# Tuning a minibinder against DNA-N1-methyladenine dioxygenase

The target is a DNA-N1-methyladenine dioxygenase from Gammaproteobacteria, or possibly one domain of it. The site combines a short N-terminal helix, the loop that follows it, and neighbouring strands.

Target sequence: MEAFINRINLLPYDGQVNNLGIVIDYPSSLFYNLVTELPWQADIVTLFGKTHITTRQIVWMGDSNIDYQYSGHRRQTIPWTDTMFHVKQHVEQQLSALGIDANFNSCLLNYYPSGDDGMGYHDDDEKELGEQPVIASLSLGATRKFVFKHKKTQDKVELYLESGQLIVMHGDTQSFWKHSITKTKTVATGRISLTFRQIYSNNQS

Starting binder, 72 residues: DDDDDDEDLSPEERFFKRFFKTARRALEKRRAYLLRQYYSGEGGSPDEILRRLEEVKEMLEELERAERDYYR

Computed backbone of the complex, before any changes:
Amino acid sequence: MEAFINRINLLPYDGQVNNLGIVIDYPSSLFYNLVTELPWQADIVTLFGKTHITTRQIVWMGDSNIDYQYSGHRRQTIPWTDTMFHVKQHVEQQLSALGIDANFNSCLLNYYPSGDDGMGYHDDDEKELGEQPVIASLSLGATRKFVFKHKKTQDKVELYLESGQLIVMHGDTQSFWKHSITKTKTVATGRISLTFRQIYSNNQS
Amino acid sequence: DDDDDDEDLSPEERFFKRFFKTARRALEKRRAYLLRQYYSGEGGSPDEILRRLEEVKEMLEELERAERDYYR
């Protein structure tokens, strides 16, 4: 039963997304701890040559010496906290049970204080992620709509991501689909997304 | 439809309710995609497309059984 459900690809074609369900025993406690413990800062994005500061806040966490440009700005990771290292290991174990091997060295945490915050359609196809990247997304807090949109056909797959819910994007997903977090006026409380990636260091010494 | 009886459900209950619906839609779209390839002749070997269609049928049947068992 559970193995069948977790193996269903939620994309109709050109990629793979599996929904592993609720994988965190106490997601409200984890949400509260992360909101209060981490050094959140406003995200800075460059669009059409202009720099914007968002109300969405971020923490970029990972192994040492990872350099990565995000939204036109270079970012450095902070070290894994004990809590986040355990979460990373748990996520890796959930993926391993599906036969998906991942050794994540980074996590981008996005805090959306309310439904007024979201993220437009984008993909994670940066060269530092390699081909067919495995990207795990763990949600905490308010339920939010998460939408995949196919780059050519415009076909959509809509998910509602619950607190403690884990999805994995792999295969050709980033090549063919964009994804977004839809803004909404009906959600007044916050959400954290934990996006685990393996960044291949380009320190070709 | 945004916000209805889902707020009265646990996170696990909301997950499965939405999962069965989303999974069924994905499988139905995959079936439609494969049928278009089969009838157009563009999707490669007709025998392979028919095999994939049978797999989708089996997955839809198993999903229906799983949903019945969950709400039993």

The binder's second helix runs along this site, with Phe15, Phe16 and Phe19 against the target's N-terminal region and Arg14, Arg18 and Lys29 forming salt bridges. Its third helix meets target Met1 and Phe4. All structures and binding effects here come from computation, not experiment. Mutations are always in the binder, and each design is built on and compared with the current lead, the best so far.

## 1. Leu63Lys

Leu63Lys ranks far worse than the starting design. Both side chains rest on target Phe4, but lysine brings a charge to a hydrophobic contact, which probably accounts for the cost. Binder Lys29 also loses its salt bridge to target Asp155.

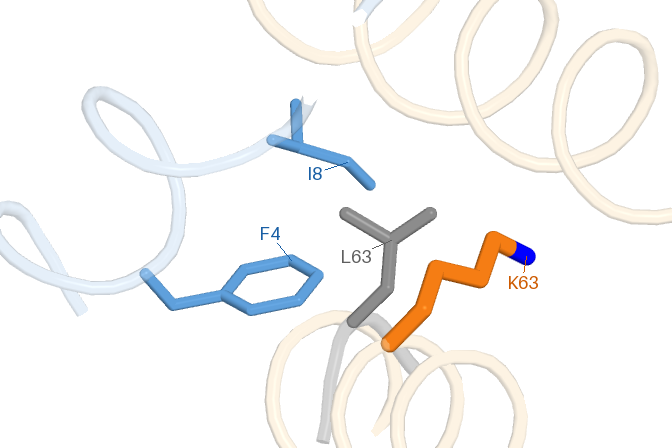
Leu63Lys beside target Phe4 and Ile8, with the old side chain gray, the new one orange and target residues blue. These views use one predicted model apiece and draw its polar contacts as dashes; the description keeps to bonds found in a majority of the models.

## 2. Ala26Thr and Lys29Met

Ala26Thr with Lys29Met gives a better predicted binder. Alanine reaches only target Leu10, whereas threonine hydrogen-bonds to that residue's backbone and packs along Leu10, Leu11 and Pro12. Its hydroxyl and methyl seem well matched to a hydrophobic loop with exposed backbone.

Met29 stays against target Pro12 and Asp155, giving up lysine's salt bridge to Asp155 and hydrogen bond to the Lys156 backbone. This design alone cannot apportion the credit, and both mutations enter the current lead.

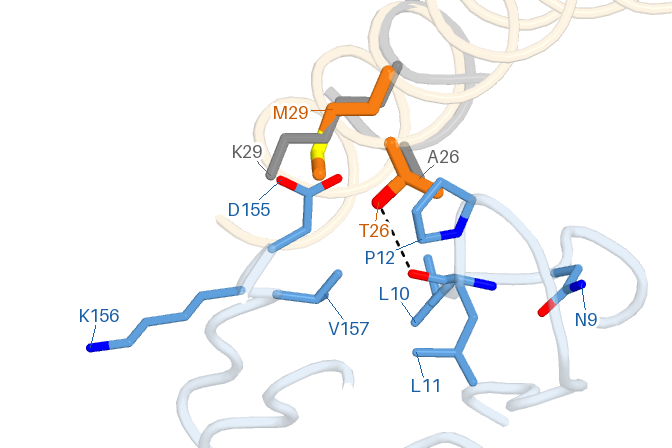
Ala26Thr and Lys29Met with target Asn9 to Pro12 and Asp155 to Val157.

## 3. Arg18Val and Leu63Trp

Combining Arg18Val and Leu63Trp is expected to reduce affinity sharply. Valine keeps the contact with target Tyr160 but cannot form the salt bridge to Glu162. Tryptophan spreads from target Phe4 onto Ile5 and Ile8, while binder Ala23 loses Ile8. The large ring may crowd the helices, though either mutation could be responsible.

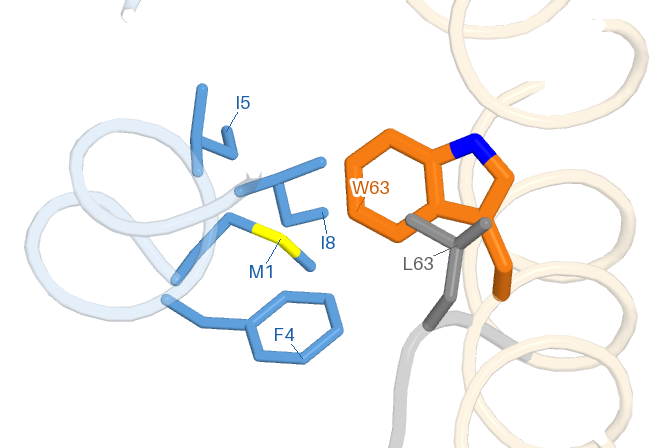
Leu63Trp with target Met1, Phe4, Ile5 and Ile8.

## 4. Thr26Pro

With Thr26Pro, predicted affinity is much lower. Proline retains only the packing against target Leu10, losing the backbone hydrogen bond and the contacts with Leu11 and Pro12. Lacking an amide hydrogen, it may also distort the binder's second helix.

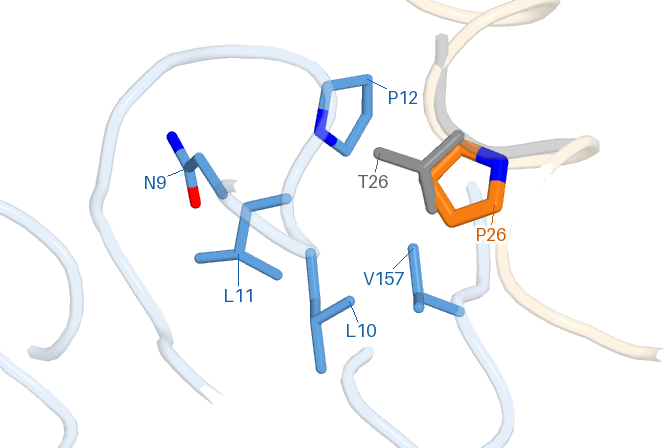
Thr26Pro with target Asn9 to Pro12 and Val157.

## 5. Asp8Gly and Met29Lys

Asp8Gly and Met29Lys together rank about level with the current lead, which is kept. Position 8, in the first helix, has no lasting target contact either way. Lys29 holds target Pro12 and trades methionine's packing on Asp155 for a hydrogen bond to the Lys156 backbone. Since restoring lysine appears to cost little, Thr26 probably supplied most of the gain in design 2.

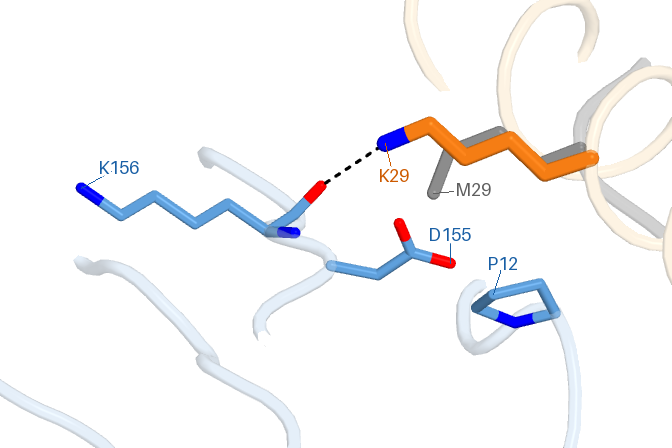
Met29Lys with target Pro12, Asp155 and Lys156.

## 6. Phe19Met and Tyr33Asp

The pair Phe19Met and Tyr33Asp comes out far behind in the prediction. Methionine keeps target Ile5 and Asn19 but exchanges Ile8 for Leu10, and neighbouring binder Phe16 loses Ile5. Asp33 still meets target Tyr13, now with a small charged group in place of a ring. Losing either aromatic surface could hurt.

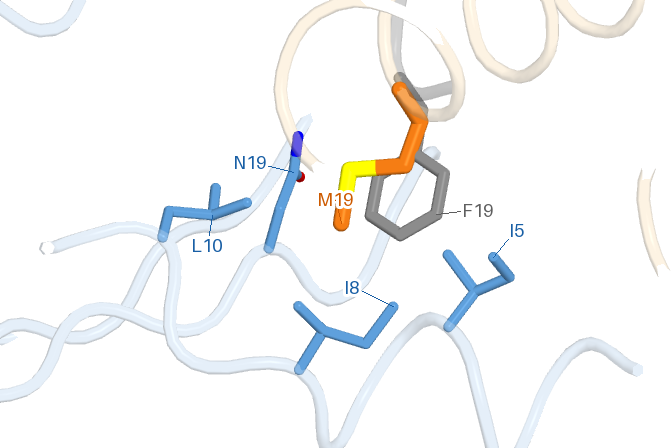
Phe19Met with target Ile5, Ile8, Leu10 and Asn19.

## 7. Arg14Met

Arg14Met leaves predicted affinity essentially unchanged and is not adopted. Arginine packs against target Glu162 and forms a salt bridge with it, while methionine only grazes it. That ion pair seems to contribute little, perhaps because water competes for both charges.

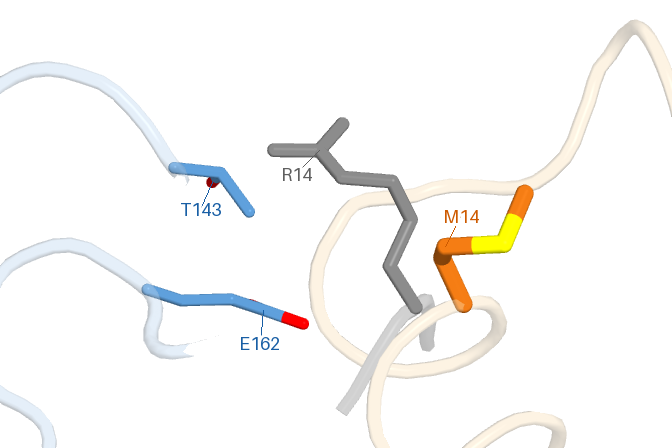
Arg14Met with target Thr143 and Glu162.

## 8. Phe19Lys

Phe19Lys is a poorer predicted binder. Lysine keeps target Ile5 and Asn19 and adds a hydrogen bond to Asn6, but lets go of Ile8. As with methionine here, binder Phe16 loses Ile5. A slender, flexible side chain apparently cannot replace the ring on this hydrophobic patch.

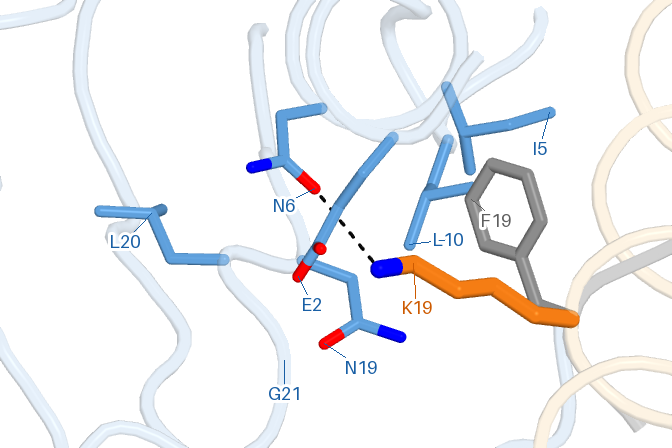
Phe19Lys with target residues including Ile5, Asn6, Leu10 and Asn19.

## 9. Phe19Lys and Met59Leu

Phe19Lys paired with Met59Leu also ranks worse than the current lead. Lys19 again gains target Asn6 and loses Ile8. On the third helix, Leu59 settles against target Phe4, which methionine only brushes, but this evidently does not make up for the missing phenylalanine.

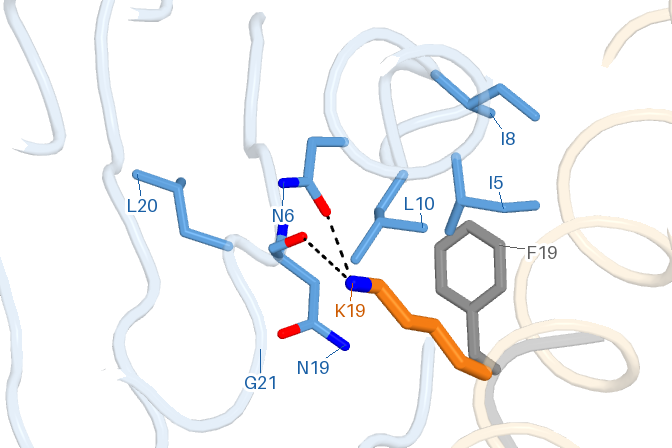
Phe19Lys with target residues including Ile5, Asn6, Ile8 and Asn19.

## 10. Leu63Arg and Tyr70Leu

Predicted affinity is lower with Leu63Arg and Tyr70Leu. Arginine leaves target Phe4 to hydrogen-bond with the backbone of Asn9 and Leu10, and Leu70 loses tyrosine's contact with target Met1. The effects cannot be separated, but the result fits design 1 in suggesting that position 63 prefers leucine to a long cation.

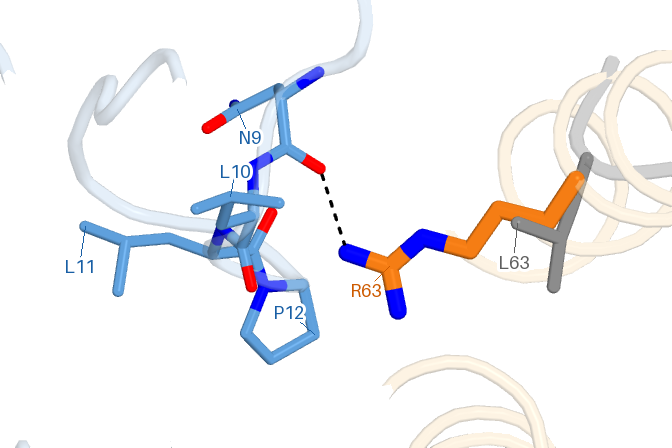
Leu63Arg with target Asn9 to Pro12, the old binder overlaid on the new pose.

## 11. Thr22Asn and Tyr33Leu

Thr22Asn plus Tyr33Leu ranks much worse. Threonine lies only lightly against target Leu10 and Val157 to Leu159, while asparagine hydrogen-bonds to the Glu158 backbone and packs against Leu159. Leu33 stays on target Tyr13 without a ring, and binder Ala23 loses target Ile8. These contacts do not readily explain so large a drop.

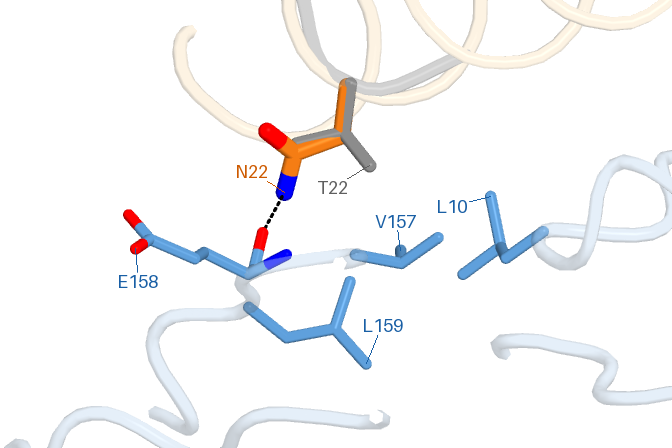
Thr22Asn with target Leu10, Val157, Glu158 and Leu159.

## 12. Arg30Val and Glu62Trp

Together, Arg30Val and Glu62Trp make a far poorer predicted binder. Valine still touches target Pro12 but cannot donate arginine's hydrogen bond to its backbone. Trp62 replaces glutamate against target Phe4, and binder Leu63 loses that ring. The missing hydrogen bond, the added bulk or both may be to blame.

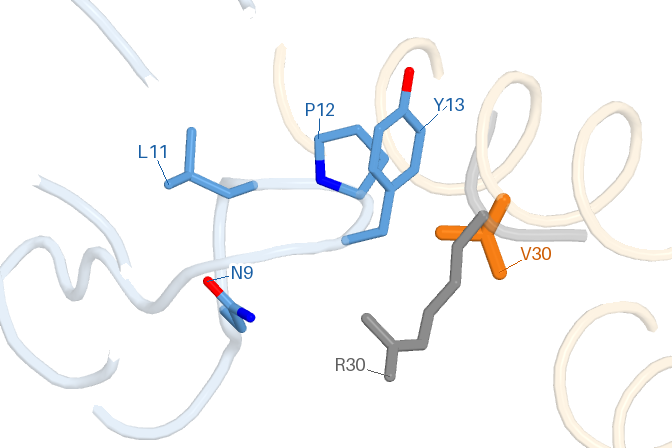
Arg30Val with target Asn9, Leu11, Pro12 and Tyr13.

## 13. Tyr33Leu

On its own, Tyr33Leu comes out behind in the prediction. Both residues contact target Tyr13, so the difference probably lies in the broader face a ring offers. The loss is smaller than in design 11, suggesting that Asn22 adds its own penalty there despite its hydrogen bond.

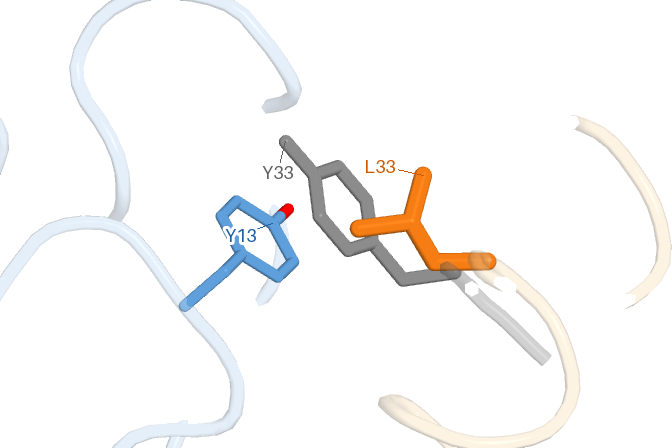
Tyr33Leu beside target Tyr13.

## 14. Arg18His

Arg18His is expected to enhance affinity and becomes the current lead. Histidine keeps the packing against target Tyr160 and drops the salt bridge to Glu162. Elsewhere, binder Phe15 gains target Ile5 and binder Tyr70 loses target Met1. A compact ring may suit Tyr160 better than flexible arginine does. Valine, tried only alongside Trp63, offers no such ring.

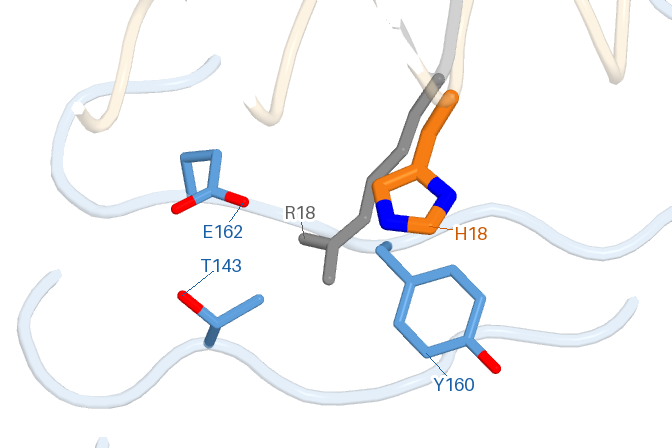
Arg18His with target Thr143, Tyr160 and Glu162.

## 15. Pro11Ala

Pro11Ala makes no clear difference to the ranking, so proline stays. At the start of the second helix, either residue only skims target Ile22 and Glu162. Binder Phe15 loses target Ile5 without evident cost, so that contact is unlikely to explain the gain from His18.

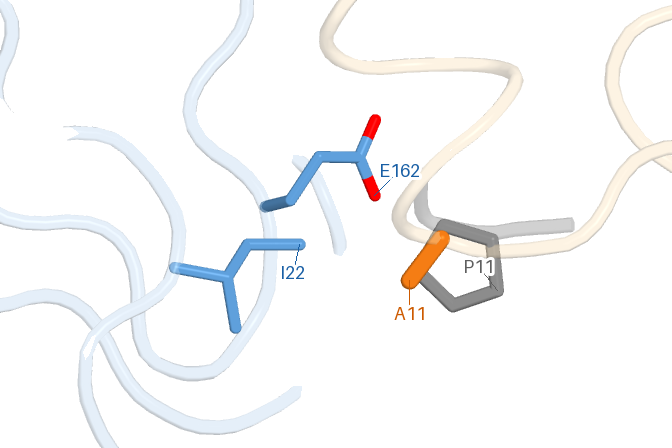
Pro11Ala with target Ile22 and Glu162.

## 16. Asp4Glu and Met59Leu

With Asp4Glu and Met59Leu, predicted affinity is about the same, and neither is kept. Position 4 stays acidic and makes no stable target contact. Methionine at 59 grazes target Phe4, and leucine adds only glancing contacts with Arg7 and Ile8, probably too light to matter.

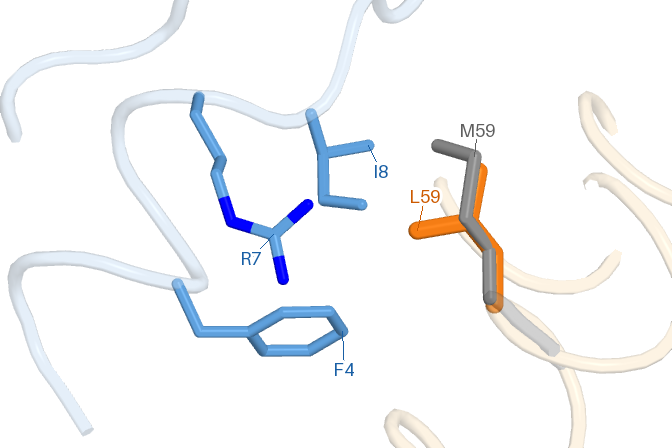
Met59Leu with target Phe4, Arg7 and Ile8.

## The final design

The best overall is design 14, carrying Arg18His, Ala26Thr and Lys29Met. It ranks far better than the start, and its interface is predicted with confidence.

Final sequence: DDDDDDEDLSPEERFFKHFFKTARRTLEMRRAYLLRQYYSGEGGSPDEILRRLEEVKEMLEELERAERDYYR

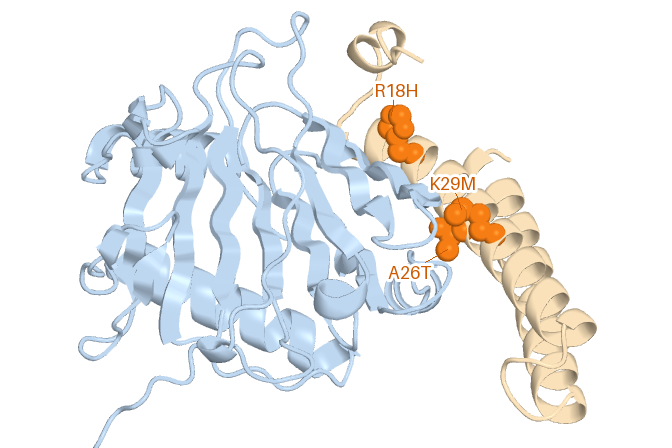
The final complex, with the target pale blue, the binder pale orange and side chains that differ from the start as orange spheres.

## What this target wants

The predictions favor hydrophobic cover for the target's N-terminal helix: binder Phe19 on Ile5 and Ile8, flanked by Phe15 and Phe16, and Leu63 on Phe4. Along the target's following loop, they favor Thr26, which combines close packing with a backbone hydrogen bond. Binder Arg30 also bonds to this backbone and is worth keeping, though it is never mutated alone. Rings suit the target's tyrosines, with binder Tyr33 against Tyr13 and His18 against Tyr160, and threonine looks preferable to asparagine at binder position 22.

The salt bridges from binder positions 14, 18 and 29 each appear dispensable, and positions 4, 8, 11 and 59 seem tolerant of the changes tried. The predictions argue against lysine at 19 or 63, proline at 26 and loss of the ring at 33. Tryptophan at 62 or 63 is also suspect, although it appears only in paired mutations.